Mutating a nanobody against a Phyllobacterium Rap1a immunity protein

The target is a Rap1a immunity protein domain-containing protein from Phyllobacterium, possibly a single domain of it: MLSWLLPLARIMVSKDISRGGMGNEACLLVAAMVAASVLPARADGFYDGNKLLKLCRSKDFDERGVCTGYVVAAADAWASYRIVNGKPTCLRPSVTVGQVQDVVVKFLEDNPGNRDINASTIAIRALYLAFCKQD

The starting binder is a nanobody, numbered sequentially along its chain: QVQLQESGGGLVQAGGSLRLSCAASGSGTLINSMGWYRQAPGKEREFVAGINFAGIASYADSVKGRFTISRDNDTVYLQMNSLKPEDTAVYYCAAGRRLDIGRRASVDYWGQGTQVTVSS

Predicted structure:
């Protein structure tokens, strides 16, 4: 991401130098610092819901494998999170990996307005609704 | 759009109790965490307590043991016991699409605030 910004900054500085302006160099440095400061930090995780759904719908076997691995890891992390917080796990032993994946994919499909947050939160919410709110 | 409706603020003597409520409304929005921040005059808004959809709560150190957060569907409650003058602030309901609202950047929705005043 930052590497493509450097060529643009070089072009602008080179053009401004040929026109002879110290203020233009200061503006380019401020613009570069501001642009860098507005880049999103990785605070939420590596995948959002859009990325996960794309993997889960992929015709590429390897990408579908990433989907399966992701949802299984999220389910296992969710179980650990519940245990650390003094809550029983909700997934019955009979629940299959395929069932977990189907629940998460359907939730992603049904909730397009929420795909822009981290995929692990979406997956955990889906699993909670499907398996932890038994009525 | 999510709207947060707060209630329960007021004036109370030190050592007393208050219960704050916040109801969330709005269609199509997934709220995964709710809680409260507070802001005293001249200070920055600070986290007080939060709870997620699975009932897992977190508290600021200054209120642990005195405040209890709970939820019922899309309504969150803050039971404030053993109130001190330093608890005087405007209390803002906060909600987010993340599991945790303990960082201000994770708060997606704010209430209008309710005043809590604890007299000496």
């Amino acid at each position: 991401m930052l590497s493509w910004l450097l060529p643009l900054a070089r072009i602008m500085v080179s053009k401004d130098i040929s026109r002879g302006g110290m203020g233009n160099e200061a503006c380019l440095l401020v613009a570069a610092m501001v642009a860098a400061s507005v880049l999103p930090a990785r605070a939420d995780g590596f995948y959002d819901g859009n990325k996960l759904l794309k993997l889960c719908r992929s015709k590429d076997f390897d990408e579908r494998g990433v989907c399966t691995g992701y949802v299984v890891a999220a389910a296992d992390a969710w179980a650990s999170y519940r245990i650390v917080n003094g809550k029983p796990t909700c997934l019955r032993p009979s629940v299959t990996v395929g069932q977990v994946q189907d629940v998460v994919v359907k939730f992603l499909e049904d909730n397009p307005g929420n795909r822009d947050i981290n995929a692990s939160t979406i997956a955990i919410r889906a699993l909670y609704l499907a398996f932890c709110k038994q009525d | 759009q999510v709207q947060l409706q707060e209630s329960g603020g007021g004036l109370v003597q030190a050592g007393g109790s208050l219960r704050l409520s916040c109801a969330a409304s709005g269609s199509g929005t997934l709220i995964n965490s709710m809680g409260w921040y507070r802001q005293a005059p001249g200070k920055e808004r600070e986290f007080v307590a939060g709870i997620n959809f699975a009932g897992i709560a977190s508290y600021a150190d200054s209120v642990k043991g005195r405040f209890t957060i709970s939820r019922d569907n899309d309504t969150v409650y803050l039971q404030m016991n053993s109130l001190k003058p330093e608890d005087t602030a405007v209390y803002y309901c906060a909600a987010g699409r993340r599991l945790d609202i303990g960082r201000r950047a994770s708060v997606d929705y704010w209430g209008q605030g309710t005043q809590v005043t604890v007299s000496s």

All structures and binding changes here are computed predictions, not measurements.

Round 1. The first mutation is R98E in CDR3, where the binder's Arg98 lies against the target's Asp44 and forms a salt bridge with it. Against the starting design, R98E is predicted to win on binding by a wide margin. Glu98 takes new partners on the target, resting on Asn118 and hydrogen bonding to its backbone and to Thr121. In CDR1, the backbones of Gly28 and Leu30 gain hydrogen bonds to the target's Asn114, and Asn32 settles against its Thr121. The carboxylate probably finds well-placed donors and helps seat both loops. This variant becomes the baseline.

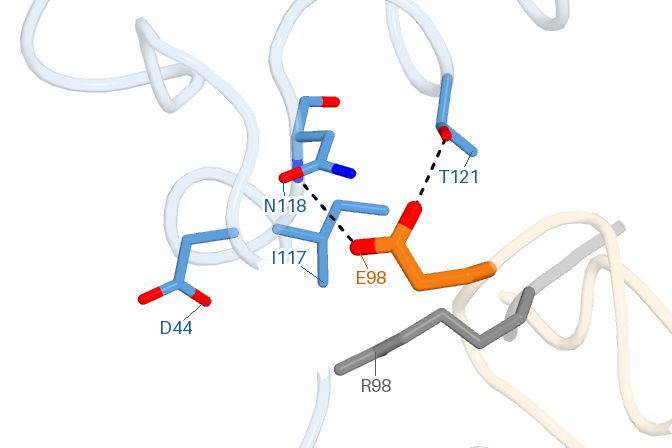
R98E near the target's Asp44, Asn118 and Thr121, with the old side chain gray, the new one orange and target residues blue. Dashes in these pictures mark polar contacts in a single prediction; a bond that most other predictions lack is treated as absent in the text.

Round 2. R97G removes the neighboring CDR3 side chain, which forms a salt bridge with the target's Asp116 and leans on Ile117. The predicted interface for R97G is far worse than the baseline's. No reliable binding pose emerges. Glycine offers neither charge nor packing surface, and it may also loosen the loop. The baseline keeps Arg97.

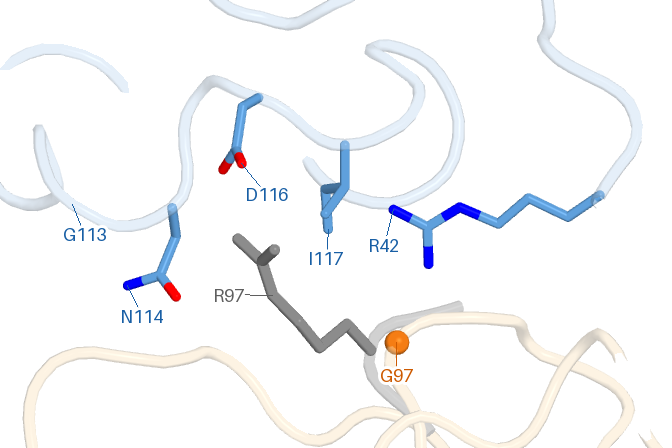
R97G laid onto the baseline pose, near the target's Asp116 and Ile117.

Round 3. F53L and G55S arrive together in CDR2. The binder's Phe53 lies across Ile124, Arg125 and Tyr128 of a target helix, while Gly55 only grazes the target's Lys87. Built from the baseline, this variant is predicted to be much the weaker binder. Its placement on the target is uncertain. Losing a broad aromatic face is a plausible cause, but the two mutations cannot be separated here, and both are dropped.

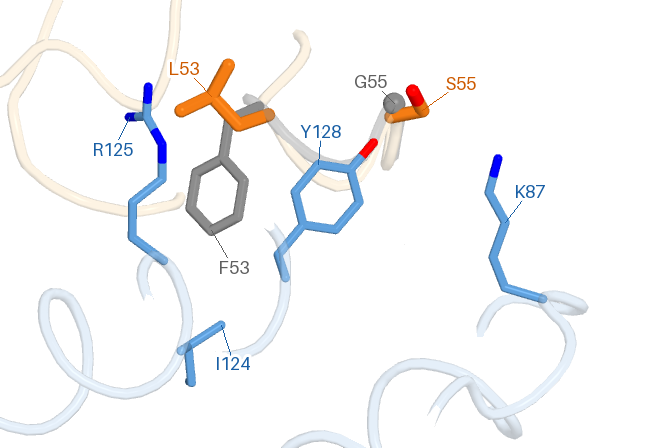
F53L and G55S laid onto the baseline pose, near the target's Lys87, Ile124, Arg125 and Tyr128.

Round 4. A105S and S106D change two CDR3 residues, neither of which has a lasting contact with the target. With this pair, the nanobody is expected to bind more tightly. The new residues make no lasting contact either. Elsewhere, the binder's Arg97 gains a hydrogen bond to the backbone of the target's Gly113, and framework Arg71 comes near the target's Arg125, an unfavorable pairing of like charges. An indirect effect on loop shape or charge is possible, though the contacts leave the gain largely unexplained. Both mutations enter the baseline.

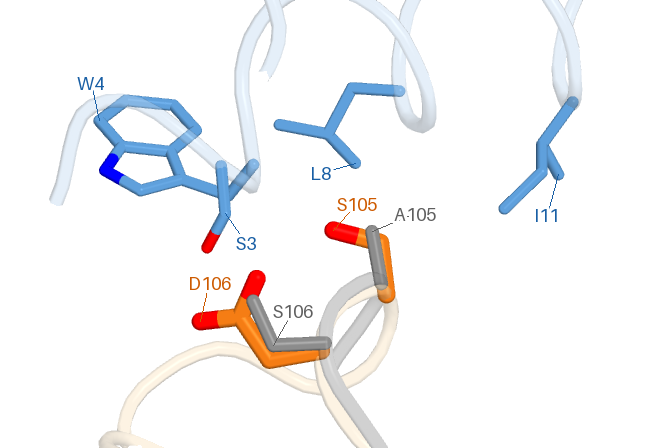
A105S and S106D near the target's Trp4, Leu8 and Ile11, with the previous binder laid onto the new pose.

Round 5. G55D puts an acid in CDR2, where Gly55 brushes the target's Lys87. Against the baseline, G55D likely ties on predicted binding. Asp55 makes a backbone hydrogen bond with Lys87, but no salt bridge. The binder's Arg97 loses its bond to the target's Gly113, and Arg71 no longer sits near the target's Arg125. These small changes may cancel, or may simply matter little. Gly55 stays.

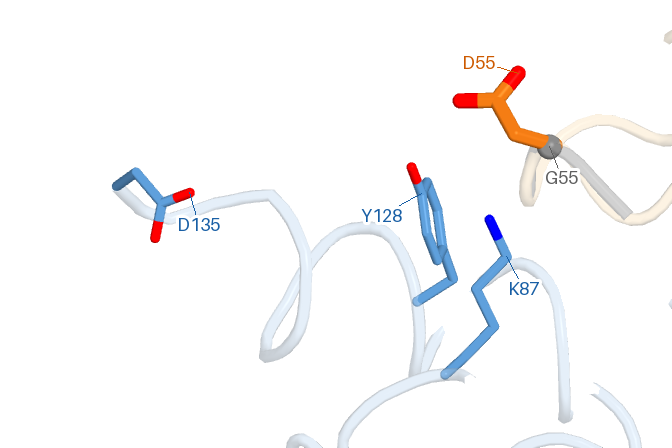
G55D near the target's Lys87, Tyr128 and Asp135.

Round 6. N32S in CDR1 is paired with S105H in CDR3. The binder's Asn32 rests on the target's Thr121 and hydrogen bonds to its Arg125, whereas Ser105 has no regular partner. The modelled interface for the pair is worse than the baseline's. Ser32 hardly reaches those two residues, and His105 only skims the target's Ala41. The binder's Leu99 gains packing on the target's Tyr81, but Gly28 and Arg97 lose their bonds to its Asn114 and Gly113. Serine may be too short for position 32, although His105 could share the blame. Neither mutation is kept.

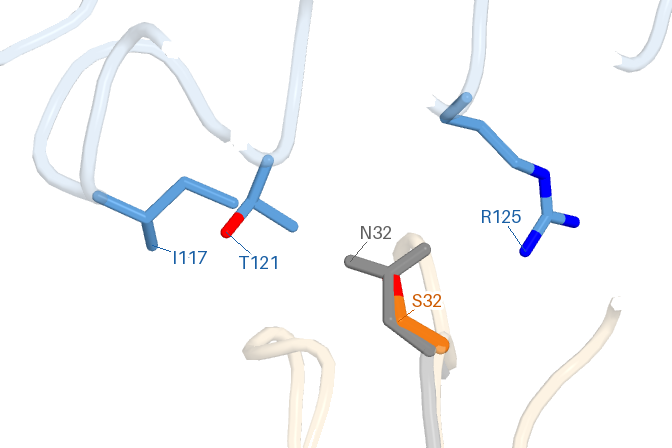
N32S near the target's Ile117, Thr121 and Arg125.

Round 7. R103N replaces a CDR3 arginine that has no persistent contact with the target. Made from the baseline, the R103N variant is predicted to be the weaker binder. Asn103 also lacks a partner, so the contacts do not account for the loss. Arg103 remains.

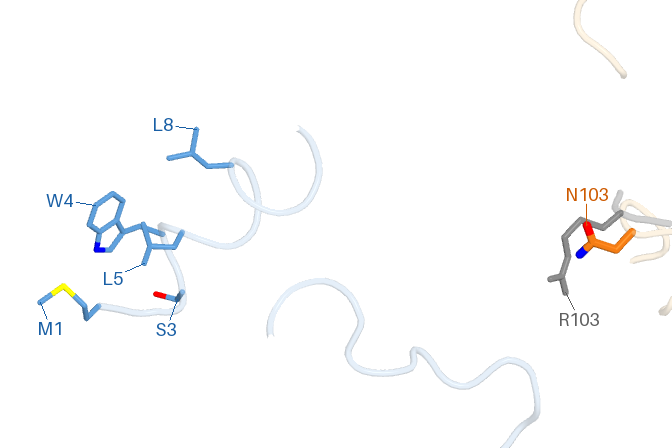
R103N near the target's Met1, Trp4 and Leu5.

Round 8. I31V shortens a CDR1 residue that shares a backbone hydrogen bond with the target's Arg125. With I31V, the nanobody is expected to bind far more loosely. Val31 makes only faint contact with Arg125, and the binder's Ile56 comes away from the target's Lys87. Valine has the same backbone atoms as isoleucine, so the effect is probably indirect, perhaps through the way this side chain supports CDR1. Ile31 is retained.

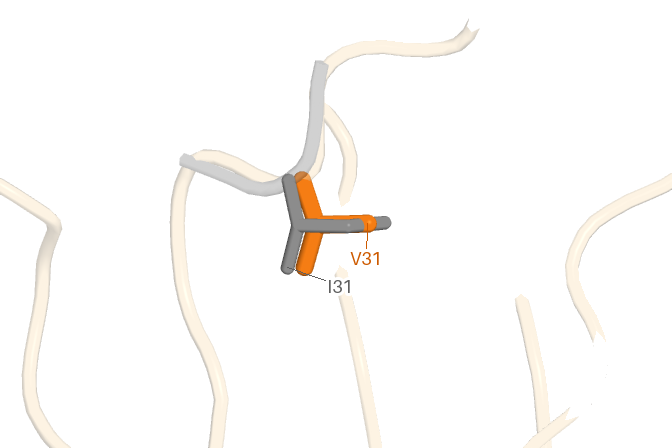
I31V, with no target residue close enough to be drawn.

Round 9. L99D and D106L exchange a greasy residue and an acidic one within CDR3. The binder's Leu99 sits against the target's Ile124, while Asp106 has no stable contact. Against the baseline, the pair is predicted to lose heavily on binding. The pose shifts, and Asp99 ends up against the target's Asp44, making a backbone hydrogen bond but bringing two negative charges together. Leu106 finds no partner. New contacts appear, including a salt bridge from framework Asp74 to the target's Arg125, but the binder's Asn32, Asn52 and Ala54 lose their holds on the target's Arg125, Tyr81 and Tyr128, respectively. Trading hydrophobic packing for repulsion probably hurts, and removing Asp106 may too. Both mutations are discarded.

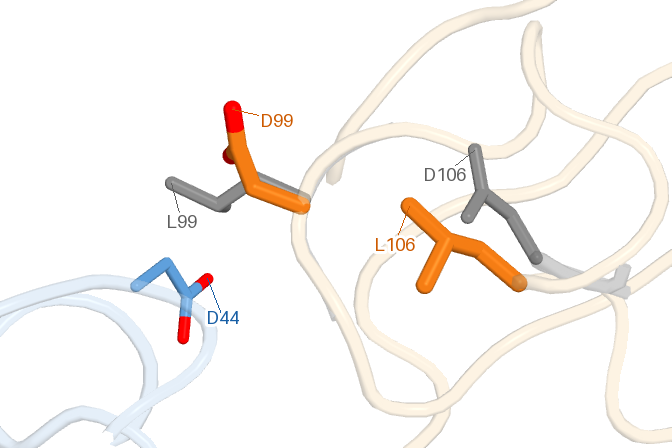
L99D and D106L with the target's Asp44, the baseline binder being laid onto the new pose.

Round 10. F53L is now combined with S105T. The binder's Phe53 covers the target's Ile124, Arg125 and Tyr128, and Ser105 has no consistent contact. The computed interface for this combination is much worse than the baseline's. Leu53 still touches those residues and adds backbone hydrogen bonds with the target's Trp78 and Arg82, while Thr105 stays unengaged. The binder moves, however, gaining some CDR1 contacts but losing the bonds from Leu30, Asn32 and Asn52 to the target's Asn114, Arg125 and Tyr81. Leucine may seat differently from a flat ring, though again it is not tested alone. The baseline stands.

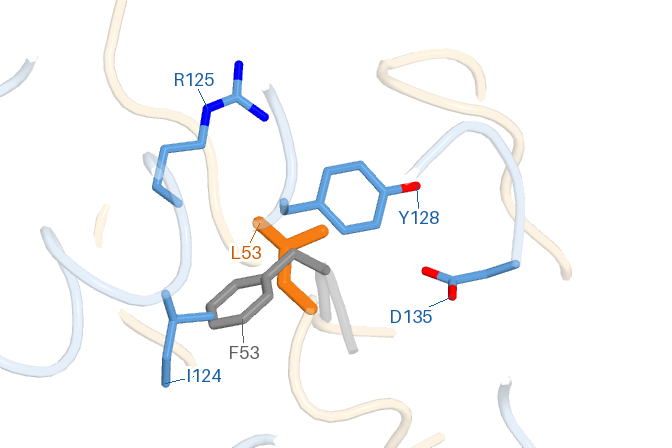
F53L near the target's Ile124, Arg125 and Tyr128, with the baseline binder laid onto the new pose.

Round 11. F53I, by itself, replaces the CDR2 ring that lies on the target's Ile124, Arg125 and Tyr128. Derived from the baseline, this variant is predicted to be a far weaker binder. It has no dependable pose. Isoleucine is hydrophobic but branched close to the backbone, which suggests that this patch needs a particular shape as well as a nonpolar surface. Phe53 stays.

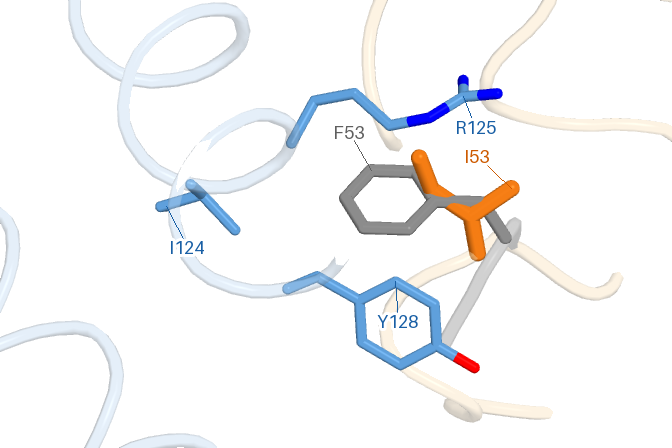
F53I laid onto the baseline pose, near the target's Ile124, Arg125 and Tyr128.

Round 12. E98D shortens the CDR3 acid by one methylene. The binder's Glu98 rests on the target's Asn118 and hydrogen bonds to that residue's side chain and backbone, as well as to Thr121. With E98D, the nanobody is expected to bind much more loosely. No convincing pose is found. Since the charge is unchanged, reach is the likely problem, because hydrogen bonds demand close distances and good angles. Glu98 is kept.

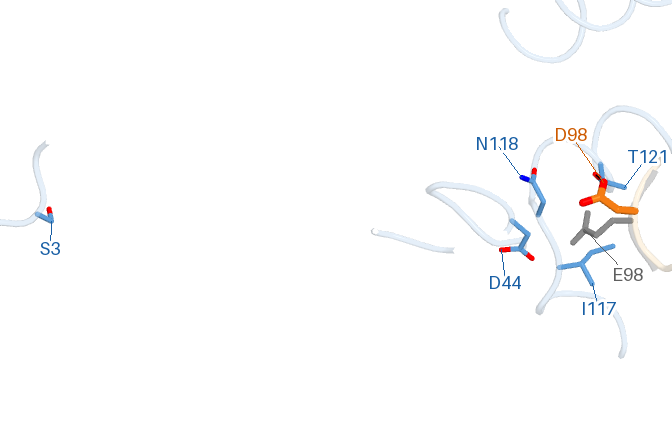
E98D near the target's Asp44, Asn118 and Thr121.

Round 13. S105A restores the original alanine at a CDR3 position where serine makes no lasting contact. Against the baseline, S105A is predicted to tie on binding. Ala105 has no partner either, and the binder's Arg97 loses its bond to the target's Gly113, apparently at little cost. Because this variant still carries Asp106, it points to S106D as the source of the gain in round 4. The baseline continues with Ser105.

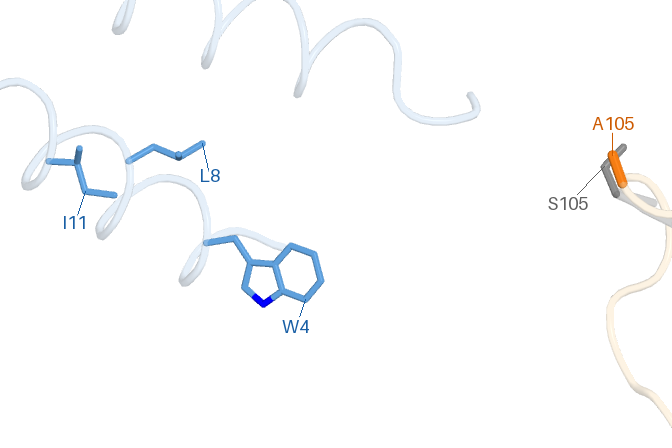
S105A near the target's Trp4, Leu8 and Ile11.

Round 14. R103Y places an aromatic ring in CDR3, where Arg103 holds no steady contact with the target. The predicted interface for R103Y is far poorer than the baseline's. Tyr103 finds no partner, yet the pose shifts and the binder's Arg71 leaves the vicinity of the target's Arg125. The contacts offer no explanation. As asparagine also fares worse here, arginine may contribute through its charge or by shaping the loop. It remains in place.

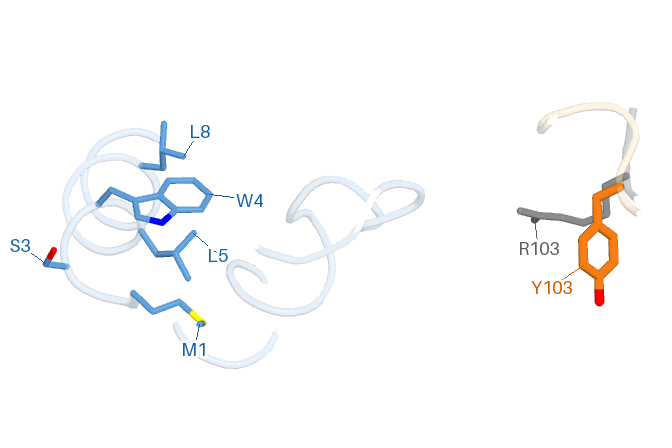
R103Y near the target's Met1, Trp4 and Leu5.

Round 15. F53Y adds a hydroxyl to the binder's ring over the target's Ile124, Arg125 and Tyr128. Built on the baseline, the F53Y variant is predicted to be by far the weaker binder. Its pose cannot be assigned with confidence. The hydroxyl may lack room or a hydrogen bonding partner. Together with the leucine and isoleucine variants, this suggests a site closely fitted to phenylalanine, which is retained.

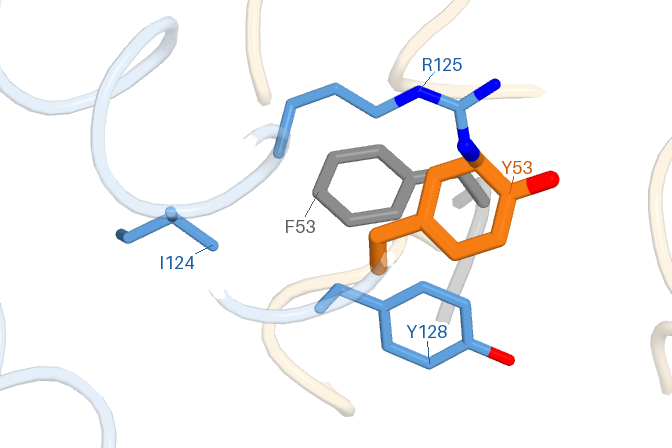
F53Y laid onto the baseline pose, near the target's Ile124, Arg125 and Tyr128.

Round 16. L30W enlarges a CDR1 residue that lies against the target's Phe107 and Asn114 and makes a backbone hydrogen bond with Asn114. With L30W, the nanobody is expected to bind more tightly. Trp30 preserves those contacts and extends to the target's Asn111, Ile117, Ile122 and Arg125. The indole probably fills a partly hydrophobic hollow that leucine only begins to cover. The binder's Ile31 and Arg97 give up their bonds to the target's Arg125 and Gly113, so neither bond seems essential, and Arg71 moves away from Arg125. Trp30 joins the baseline.

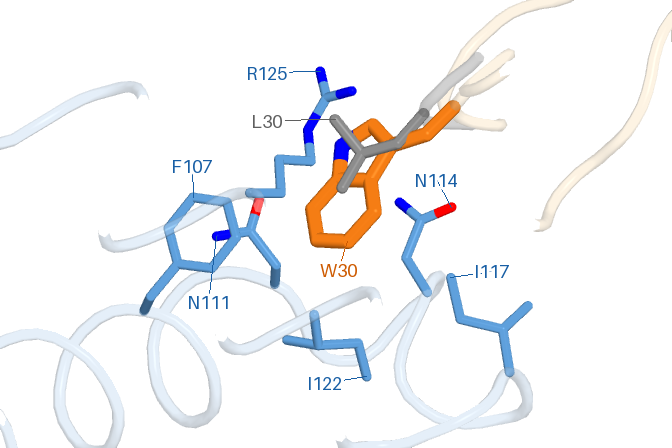
L30W among the target's Phe107, Asn111, Asn114, Ile117, Ile122 and Arg125.

Round 17. E98R returns the starting arginine to CDR3, replacing the glutamate that bonds to the target's Asn118 and Thr121. Against the baseline, E98R is predicted to lose on binding by a large margin. Arg98 resumes its salt bridge with the target's Asp44, and the binder's Trp30 loses contact with the target's Ile117. This mirrors round 1 and suggests that the salt bridge is worth less than glutamate's hydrogen bonds. Glu98 stays.

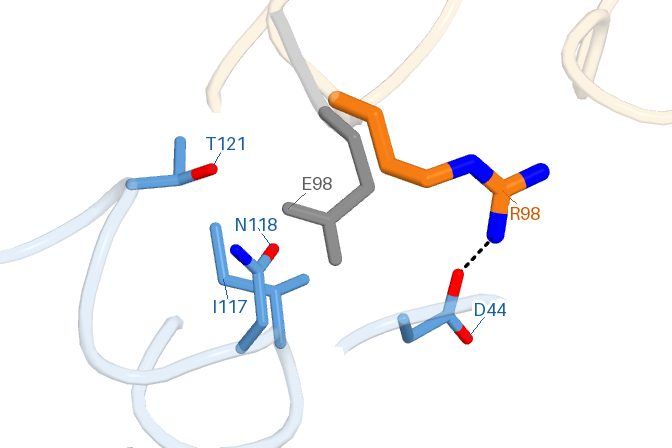
E98R near the target's Asp44, Ile117, Asn118 and Thr121.

Round 18. N32H and E98K alter CDR1 and CDR3 together. The binder's Asn32 touches the target's Thr121 and bonds to Arg125, while Glu98 bonds to the target's Asn118 and Thr121. The modelled interface for the pair is far worse than the baseline's. No trustworthy pose results. Lysine cannot accept hydrogen bonds as glutamate does, and histidine may crowd the helix, but their shares of the loss are unknown. Neither is adopted.

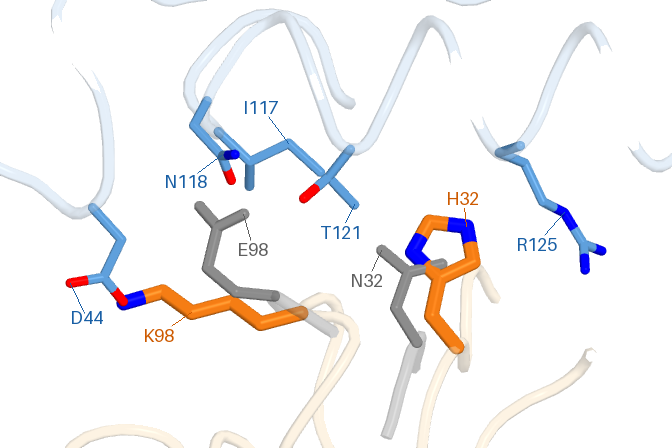
N32H and E98K near the target's Asn118, Thr121 and Arg125.

The best design is the baseline from round 16, carrying L30W, R98E, A105S and S106D. Its interface is modelled with confidence, and it is predicted to bind far better than the starting nanobody. Its sequence is: QVQLQESGGGLVQAGGSLRLSCAASGSGTWINSMGWYRQAPGKEREFVAGINFAGIASYADSVKGRFTISRDNDTVYLQMNSLKPEDTAVYYCAAGRELDIGRRSDVDYWGQGTQVTVSS

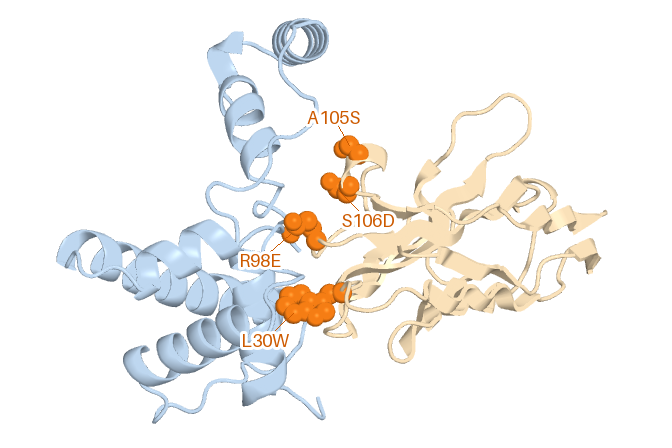
The final complex, with the target pale blue, the binder pale orange and side chains that differ from the start as orange spheres.

For this target, the predictions favor a binder that grips the helix bearing Thr121, Ile124 and Arg125 and the loop leading into it. In CDR1, they favor a large aromatic at position 30 against the target's Phe107, Ile117 and Ile122, with backbone hydrogen bonds to its Asn114. Isoleucine is preferred at 31, and probably asparagine at 32 to reach the target's Arg125. In CDR2, position 53 calls for phenylalanine over the target's Ile124, Arg125 and Tyr128. The binder's Asn52, Ala54 and Ile56, never varied, extend the interface to the target's Trp78, Tyr81 and Asn85.

In CDR3, the predictions favor arginine at 97 for the target's Asp116, glutamate at 98 for its Asn118 and Thr121, and probably a hydrophobic residue at 99 for its Ile124. The binder's Arg103 and Asp106 are worth keeping despite their lack of steady contacts, while position 55 tolerates aspartate and 105 accepts alanine or serine. The predictions argue against a shorter acid or a positive charge at 98, against stripping the side chain from 97, and against assuming that conservative swaps at 31 or 53 are safe.